Mutations in a helical minibinder against a Shewanella DUF1285 protein

The target was a DUF1285 domain-containing protein from Shewanella, and the sequence used may represent a single domain. Its site combined a largely hydrophobic patch of helix and strand with loops bearing both polar and nonpolar side chains. All structures and binding effects described here were predicted by computation, and none was measured.

Target sequence: MPELEPAAQLRQITQGAQLCDEAPLFHIDNQGRWFYRGEPLPDKFCRLFATILHHKSEGYLLMTPVETVRVEVVEFPFIINDYEEAQDGQFTLTSSIGTQFQVASRDMFVVDEAAISVSLARGLSAKLGRACYYRFIEQYLLNQDGDAN

Starting binder, 82 residues: NLKKFAKKLAKKLKKLEKKLIKKLKSGENVPILRLYAQIMAMMLFDVPESEEAVEEILEEVEEEVEENFEDLFEEIEEIKNQ

In silico complex, binder last:
Amino acid sequence: MPELEPAAQLRQITQGAQLCDEAPLFHIDNQGRWFYRGEPLPDKFCRLFATILHHKSEGYLLMTPVETVRVEVVEFPFIINDYEEAQDGQFTLTSSIGTQFQVASRDMFVVDEAAISVSLARGLSAKLGRACYYRFIEQYLLNQDGDAN
Amino acid sequence: NLKKFAKKLAKKLKKLEKKLIKKLKSGENVPILRLYAQIMAMMLFDVPESEEAVEEILEEVEEEVEENFEDLFEEIEEIKNQ
Repeated sequence: MPELEPAAQLRQITQGAQLCDEAPLFHIDNQGRWFYRGEPLPDKFCRLFATILHHKSEGYLLMTPVETVRVEVVEFPFIINDYEEAQDGQFTLTSSIGTQFQVASRDMFVVDEAAISVSLARGLSAKLGRACYYRFIEQYLLNQDGDAN
Repeated sequence: NLKKFAKKLAKKLKKLEKKLIKKLKSGENVPILRLYAQIMAMMLFDVPESEEAVEEILEEVEEEVEENFEDLFEEIEEIKNQ
């Protein structure tokens, strides 16, 4: 998913911004759902806040030129509910909160014993949801005629 | 210019925060609305060539938040009342 170019530049400036030491106000559960102070956050805000989410050595952070706010993430910040492969091999992924990501090719997916994931911008990553996980395995990893040996 | 934008944004946010606390009679949801305003400002920010362009962006953001804060507040409060 492309970010606004100016927004990316502004986020670089905020790398030194003071990190809040209070308990996190936001968390993202294992289904990619956002919560504010333990209550579900409306989708409109989830999608907007996802554009300023970063994964740094300090953890997951919402970062702006003015402040940095912690987000507790249970496993992955994005869970993918659907994907489409274009004729050129590029993938469009759609997350459980409706955000979309472009991935250059099938090779960008990391297949692990328990999960299939992909690296995104800002240090983030997405995991294929259960249906997409099995769909991906069947489409690309099992019983491929051209690749059977 | 980027640092100047951030300083002006911080000033506008402080004014907006005071208005929000007064209107909402609570600071509980101010962080959500502050972040919303900042994201809107970032979406409108281009590498500006003048201070006038920066001021115009910040005025547009302030108007957007003020015009829509009641709707934004109601969405947040609806979730809390579940």

The target's patch included Phe26, Tyr36, Phe45, Leu48, Phe49 and Ile52, flanked by loop residues Arg37 to Pro42 and Thr64 to Glu67. The binder's second helix lay across the patch, while its first helix met target Val66 and its third reached target Glu39, Pro40, Pro42 and Phe45. At each step, a script introduced mutations into the best binder so far, called the parent sequence.

Step 1 combined p.Leu2Phe and p.Tyr36Leu, and the variant was predicted to bind far worse than the parent sequence. Binder Leu2 had touched target Ile13, and binder Tyr36 had rested against target Phe45 and Leu48. The variant could not be placed reliably on the target. Losing an aromatic ring beside the patch may have mattered, but the two mutations were not separated.

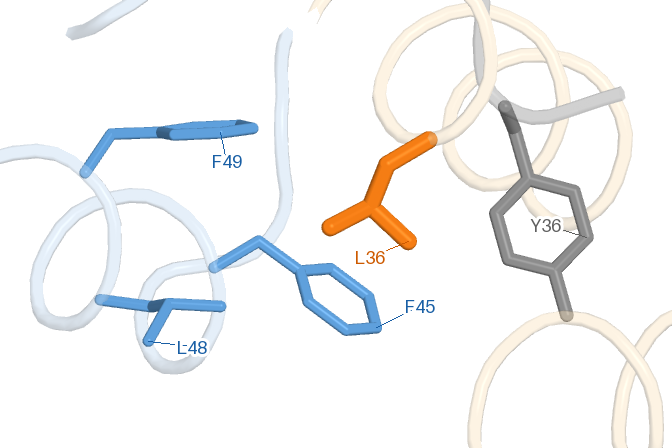
The p.Tyr36Leu mutation near target Phe45, Leu48 and Phe49, with the old side chain gray, the new one orange and target residues blue. The close-ups each come from a single predicted structure, whose polar contacts are dashed; some don't hold up in repeat predictions, and the text doesn't count them.

In step 2, p.Leu9Lys made the binder's predicted association with the target much poorer. Binder Leu9 had made a nonpolar contact with target Val66, and with lysine no dependable binding arrangement emerged. A charged group is costly to bury against valine, which probably contributed.

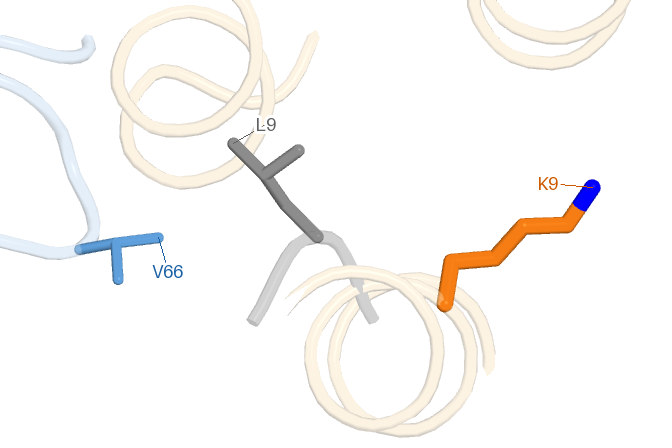
The p.Leu9Lys mutation overlaid on the earlier pose, with target Val66.

In the step 3 variant, p.Gln38Asn with p.Lys80Arg, the modelled hold on the target was much weaker. Binder Gln38 had hydrogen-bonded to target Thr64 and Glu67, and binder Lys80 had lain against target Glu39. The variant's position was uncertain. Asparagine keeps the amide but is one carbon shorter and may have fallen short of its partners, although the bulkier arginine could also have been responsible.

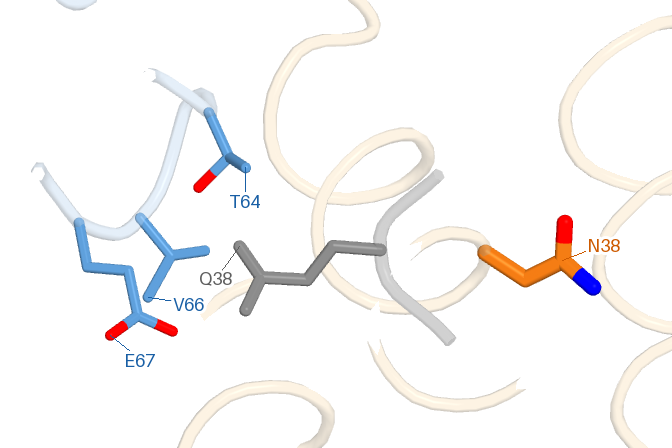
The p.Gln38Asn mutation overlaid on the earlier pose, with target Thr64, Val66 and Glu67.

Step 4 introduced p.Ala37Phe, and this variant was expected to bind the target better. Neither alanine nor phenylalanine at this second-helix position made a persistent target contact, so direct contacts did not explain the gain. The ring may have filled space within the binder and steadied the helix. The mutation entered the parent sequence.

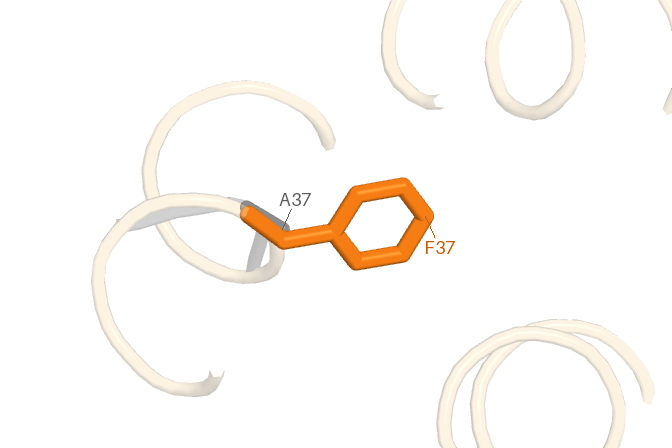
The p.Ala37Phe mutation, with no target residue near enough to draw.

Predicted binding after p.Asn29Met and p.Ile79Trp, in step 5, was about the same. Binder Asn29 had only grazed target Tyr36, whereas methionine settled against it. Binder Ile79 had touched target Pro40, and the larger tryptophan also reached target Tyr36, Glu39 and Pro42. The added contact brought no clear net benefit, and neither mutation was kept.

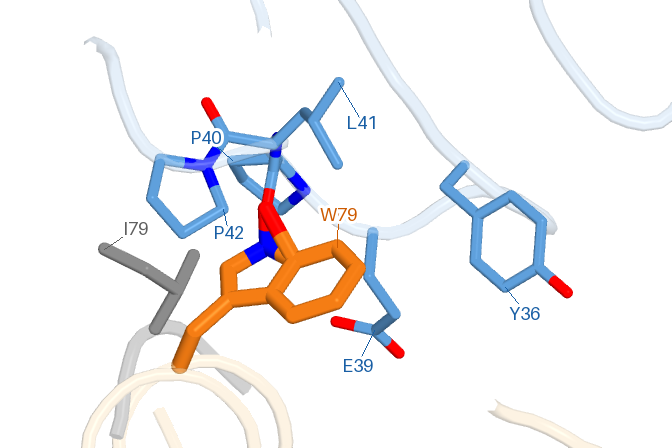
The p.Ile79Trp mutation, with the old binder overlaid on the new pose, beside target Tyr36, Glu39, Pro40, Leu41 and Pro42.

Step 6 tested p.Lys3Phe, which greatly worsened computed binding. Binder Lys3, near the start of the first helix, had no lasting target contact, yet the variant lacked a well-defined placement. No lost contact accounted for this, though trading a charge for a bulky ring may have altered how the helix sat.

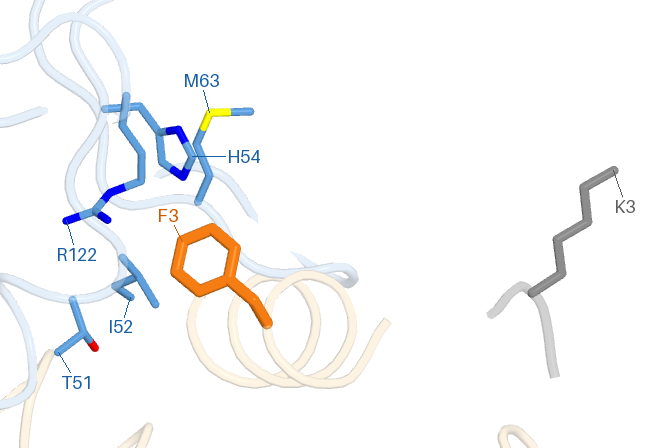
The p.Lys3Phe mutation overlaid on the earlier pose, with target Thr51, Ile52, His54, Met63 and Arg122.

Compared with the parent sequence, p.Ile32Ser with p.Leu72Met, in step 7, was predicted to bind far worse. Binder Ile32 had nestled among target Tyr36, Leu41, Phe45 and Phe49, and binder Leu72 had also met target Phe45. No reliable complex was obtained. A small, polar serine would be expected to leave this hydrophobic pocket underfilled, but its effect was not isolated.

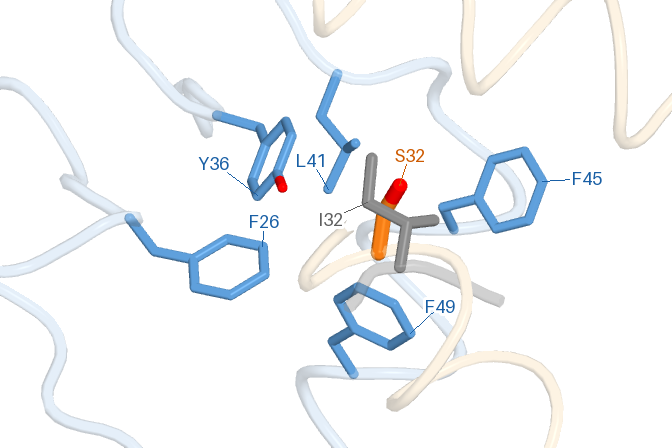
The p.Ile32Ser mutation overlaid on the earlier pose, with target Phe26, Tyr36, Leu41, Phe45 and Phe49.

In step 8, p.Pro31Ile and p.Gln38Phe made the binder engage the target far less well in the model. Binder Pro31 had rested on target Leu25 and Tyr36, while isoleucine merely brushed target Leu25, Glu67 and Val69. Phenylalanine lay against target Thr64, Pro65 and Val66 but could not form glutamine's hydrogen bonds. Binder Leu9, Ala10 and Leu13 all lost contact with target Val66, suggesting that the ring may have displaced the first helix from that residue.

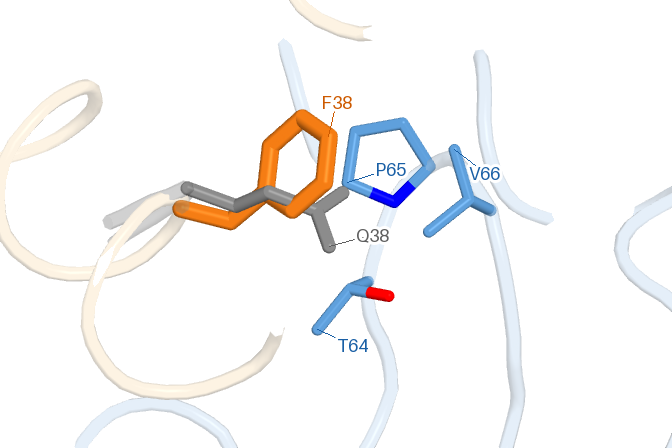
The p.Gln38Phe mutation, with the old binder overlaid on the new pose, beside target Thr64, Pro65 and Val66.

In the p.Ala10Met variant of step 9, the predicted grip on the target was much weaker. Binder Ala10 had touched target Val66, but methionine found no stable partner and the binder shifted. The close approach to the valine probably left little room for a longer side chain.

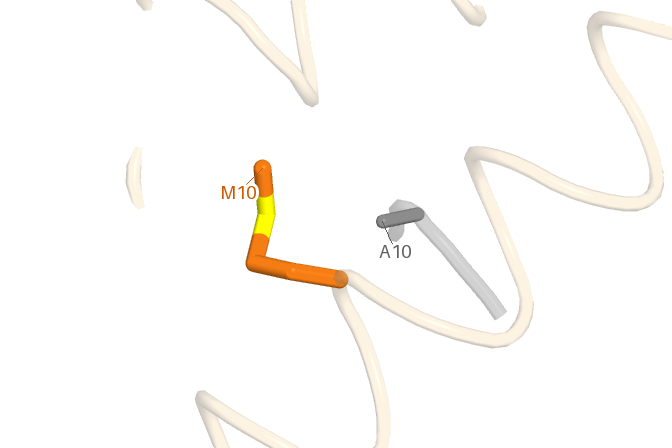
The p.Ala10Met mutation, with the old binder overlaid on the new pose and no target residue near enough to draw.

Step 10 paired p.Leu9Gln with p.Ile32Pro, and the variant was expected to bind much worse. The mutations replaced the binder leucine beside target Val66 and the isoleucine in the target's aromatic pocket, and the resulting placement was unreliable. Glutamine is polar, while proline is smaller than isoleucine and constrains the backbone, so either could have done the damage.

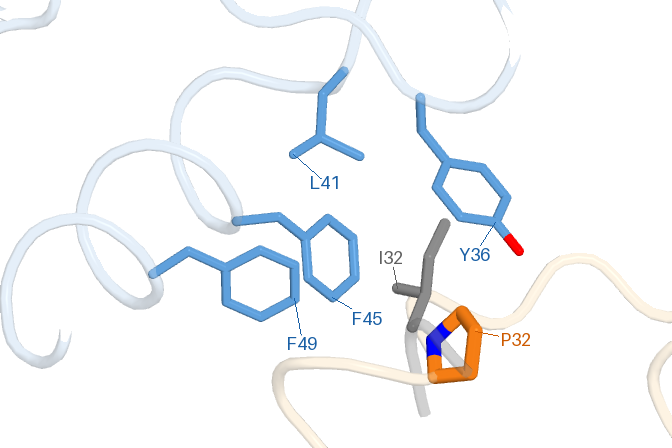
The p.Ile32Pro mutation overlaid on the earlier pose, with target Tyr36, Leu41, Phe45 and Phe49.

Modelled binding after p.Lys80Met, in step 11, was far weaker. Binder Lys80 had lain against target Glu39, and the variant could not be positioned with confidence. Methionine has a similar length but no charge, so attraction to the glutamate may have mattered, although no salt bridge had been identified. The charge-preserving arginine of step 3 could not settle the question because it had come with another mutation.

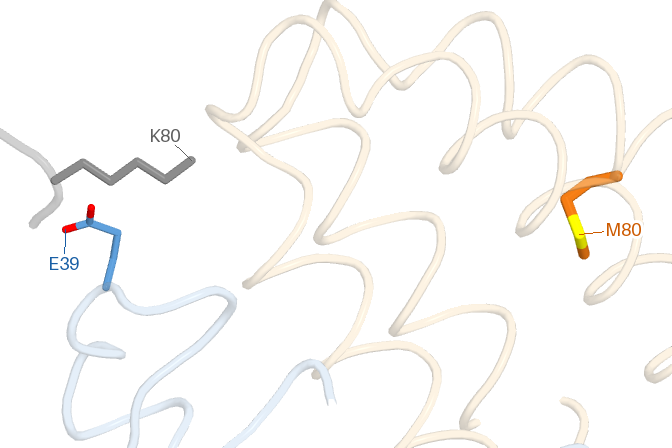
The p.Lys80Met mutation overlaid on the earlier pose, with target Glu39.

Step 12 brought p.Leu9Pro and p.Gln38Tyr, which together sharply reduced predicted binding. Binder Leu9 had met target Val66 and binder Gln38 had bonded to target Thr64 and Glu67, but the variant's contacts could not be assigned. Proline tends to break a helix, and tyrosine carries its polar group much farther out than glutamine does. Both were plausible causes.

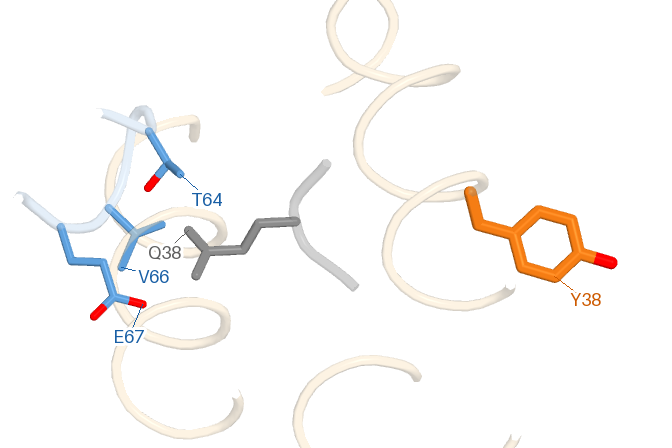
The p.Gln38Tyr mutation overlaid on the earlier pose, with target Thr64, Val66 and Glu67.

Against the parent sequence, p.Leu9Met with p.Gln38Met, in step 13, was computed to bind far worse. No trustworthy arrangement replaced the contacts with target Thr64, Val66 and Glu67. Methionine preserved the hydrophobicity of binder Leu9 and roughly the length of binder Gln38, but lacked the former's branching and the latter's amide. Which loss mattered more was unresolved.

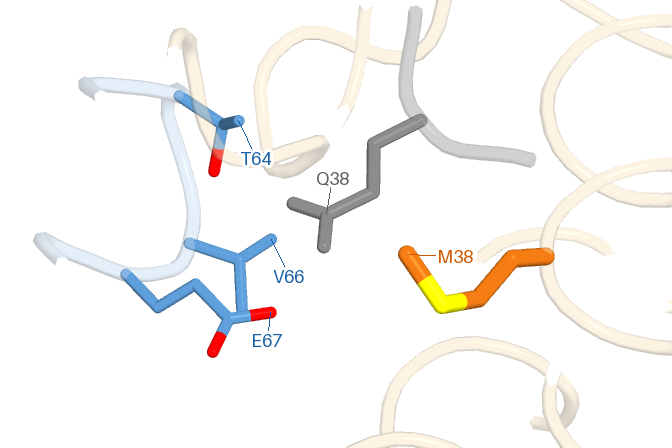
The p.Gln38Met mutation overlaid on the earlier pose, with target Thr64, Val66 and Glu67.

In step 14, p.Leu13Lys and p.Leu35Thr left the binder with much poorer predicted affinity. Binder Leu13 had touched target Val66, and binder Leu35 had sat against the rings of target Phe26 and Phe49. The variant had no clear orientation on the target. Both mutations put polar groups against nonpolar surface, a likely cost that could not be divided between them.

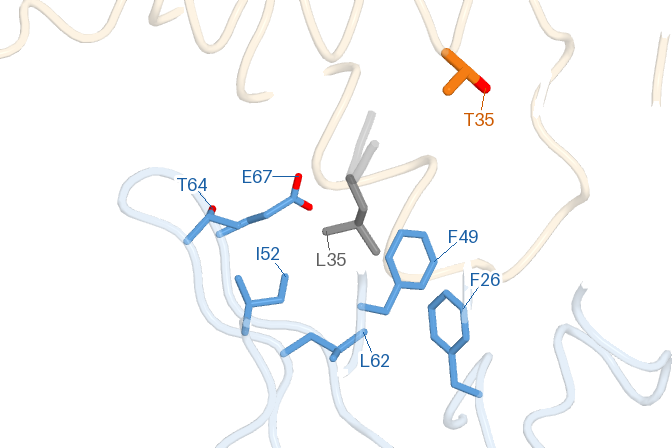
The p.Leu35Thr mutation overlaid on the earlier pose, with target Phe26, Phe49, Ile52, Leu62, Thr64 and Glu67.

In the p.Phe5Lys variant of step 15, the expected hold on the target was far weaker. Neither residue made a sustained target contact, but the binder adopted a different pose. The effect was presumably indirect, and binder Phe5 may have helped to hold the first helix against the rest of the binder.

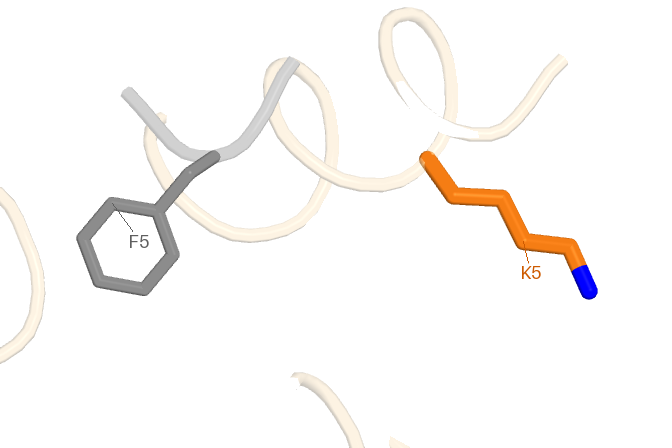
The p.Phe5Lys mutation, with the old binder overlaid on the new pose and no target residue near enough to draw.

Step 16 introduced p.Gln38Leu alone, and the variant was predicted to bind much worse. Leucine could not reproduce the hydrogen bonds from binder Gln38 to target Thr64 and Glu67, and no convincing complex resulted. This isolated the importance of the position. Together with the asparagine, phenylalanine, tyrosine and methionine variants, it suggested a need for an amide at the proper reach.

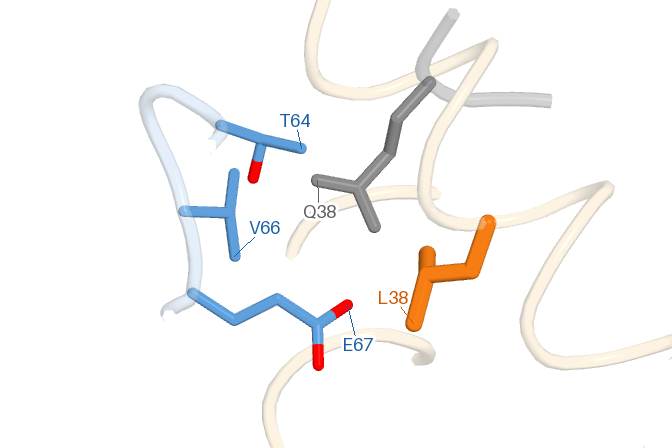
The p.Gln38Leu mutation overlaid on the earlier pose, with target Thr64, Val66 and Glu67.

Computed binding after p.Leu9Asp and p.Ile32Val, in step 17, was much weaker. The parent's contacts with target Val66 and the pocket around target Phe45 gave way to an uncertain placement. Aspartate put a charge at binder position 9, as lysine had in step 2, and may have been sufficient. Whether valine, one carbon smaller than isoleucine, could serve in the pocket remained unknown.

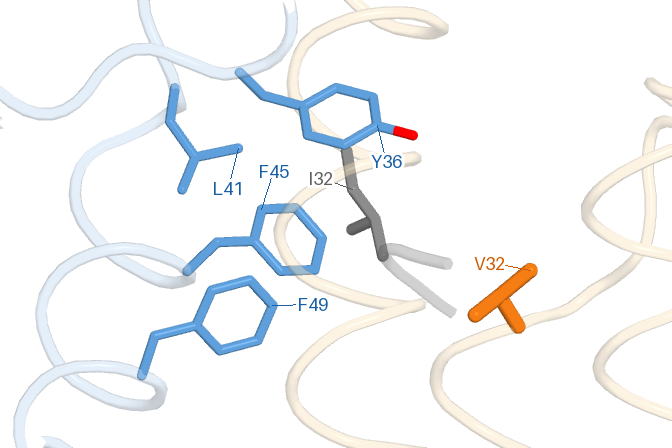
The p.Ile32Val mutation overlaid on the earlier pose, with target Tyr36, Leu41, Phe45 and Phe49.

Step 18 tested p.Lys22Glu with p.Ile79Gln, which improved predicted binding. Binder position 22 made no regular target contact before or after. At binder position 79, isoleucine's contact with target Pro40 was replaced by glutamine's contacts with target Leu41 and Pro42. A flexible, polar side chain may have suited this loop edge, or the charge reversal on the first helix may have helped indirectly. Neither could be credited alone, and both were kept.

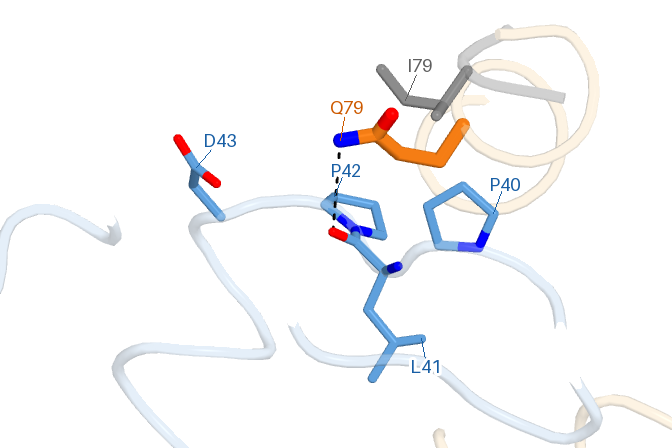
The p.Ile79Gln mutation beside target Pro40, Leu41, Pro42 and Asp43.

The best design therefore carried p.Lys22Glu, p.Ala37Phe and p.Ile79Gln. It was predicted to bind far better than the starting binder, and its interface was modelled with confidence.

Final binder: NLKKFAKKLAKKLKKLEKKLIEKLKSGENVPILRLYFQIMAMMLFDVPESEEAVEEILEEVEEEVEENFEDLFEEIEEQKNQ

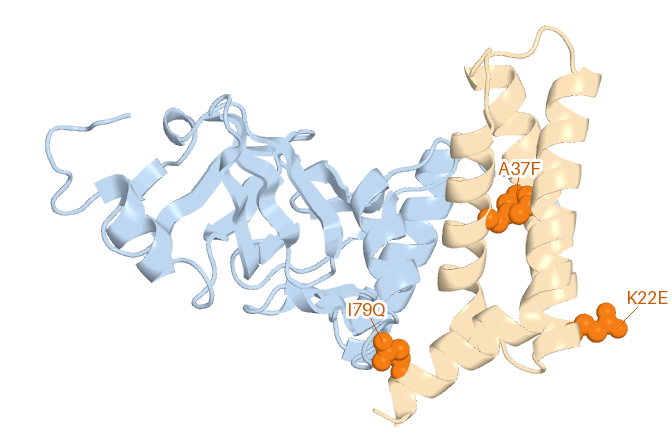
The whole final complex, with the target pale blue, the binder pale orange and side chains differing from the start shown as orange spheres.

For this target, the predictions favored a hydrophobic helix face, with binder Ile32, Leu35, Tyr36 and Ile39 covering target Phe26, Tyr36, Phe45, Leu48, Phe49 and Ile52, and binder Leu72 and Ile76 closing over target Phe45. Variants with smaller or more polar residues on that face fared poorly, though all carried a second mutation. Beside it, the models favored glutamine at binder position 38 for hydrogen bonds to target Thr64 and Glu67. A salt bridge from binder Arg34 to target Glu67 was also present but was never tested.

Target Val66 was best met by leucines at binder positions 9 and 13 around a small alanine at position 10. At the other flank, the predictions favored lysine at binder position 80 beside target Glu39, while position 79 accepted either a polar or an aromatic residue in the pairs tried. Away from direct contact, they favored keeping binder Lys3 and Phe5, placing phenylalanine at position 37, and combining Glu22 with Gln79. They argued against charge or extra bulk beside target Val66, against replacing binder Gln38, and against assuming that more contact must raise predicted affinity.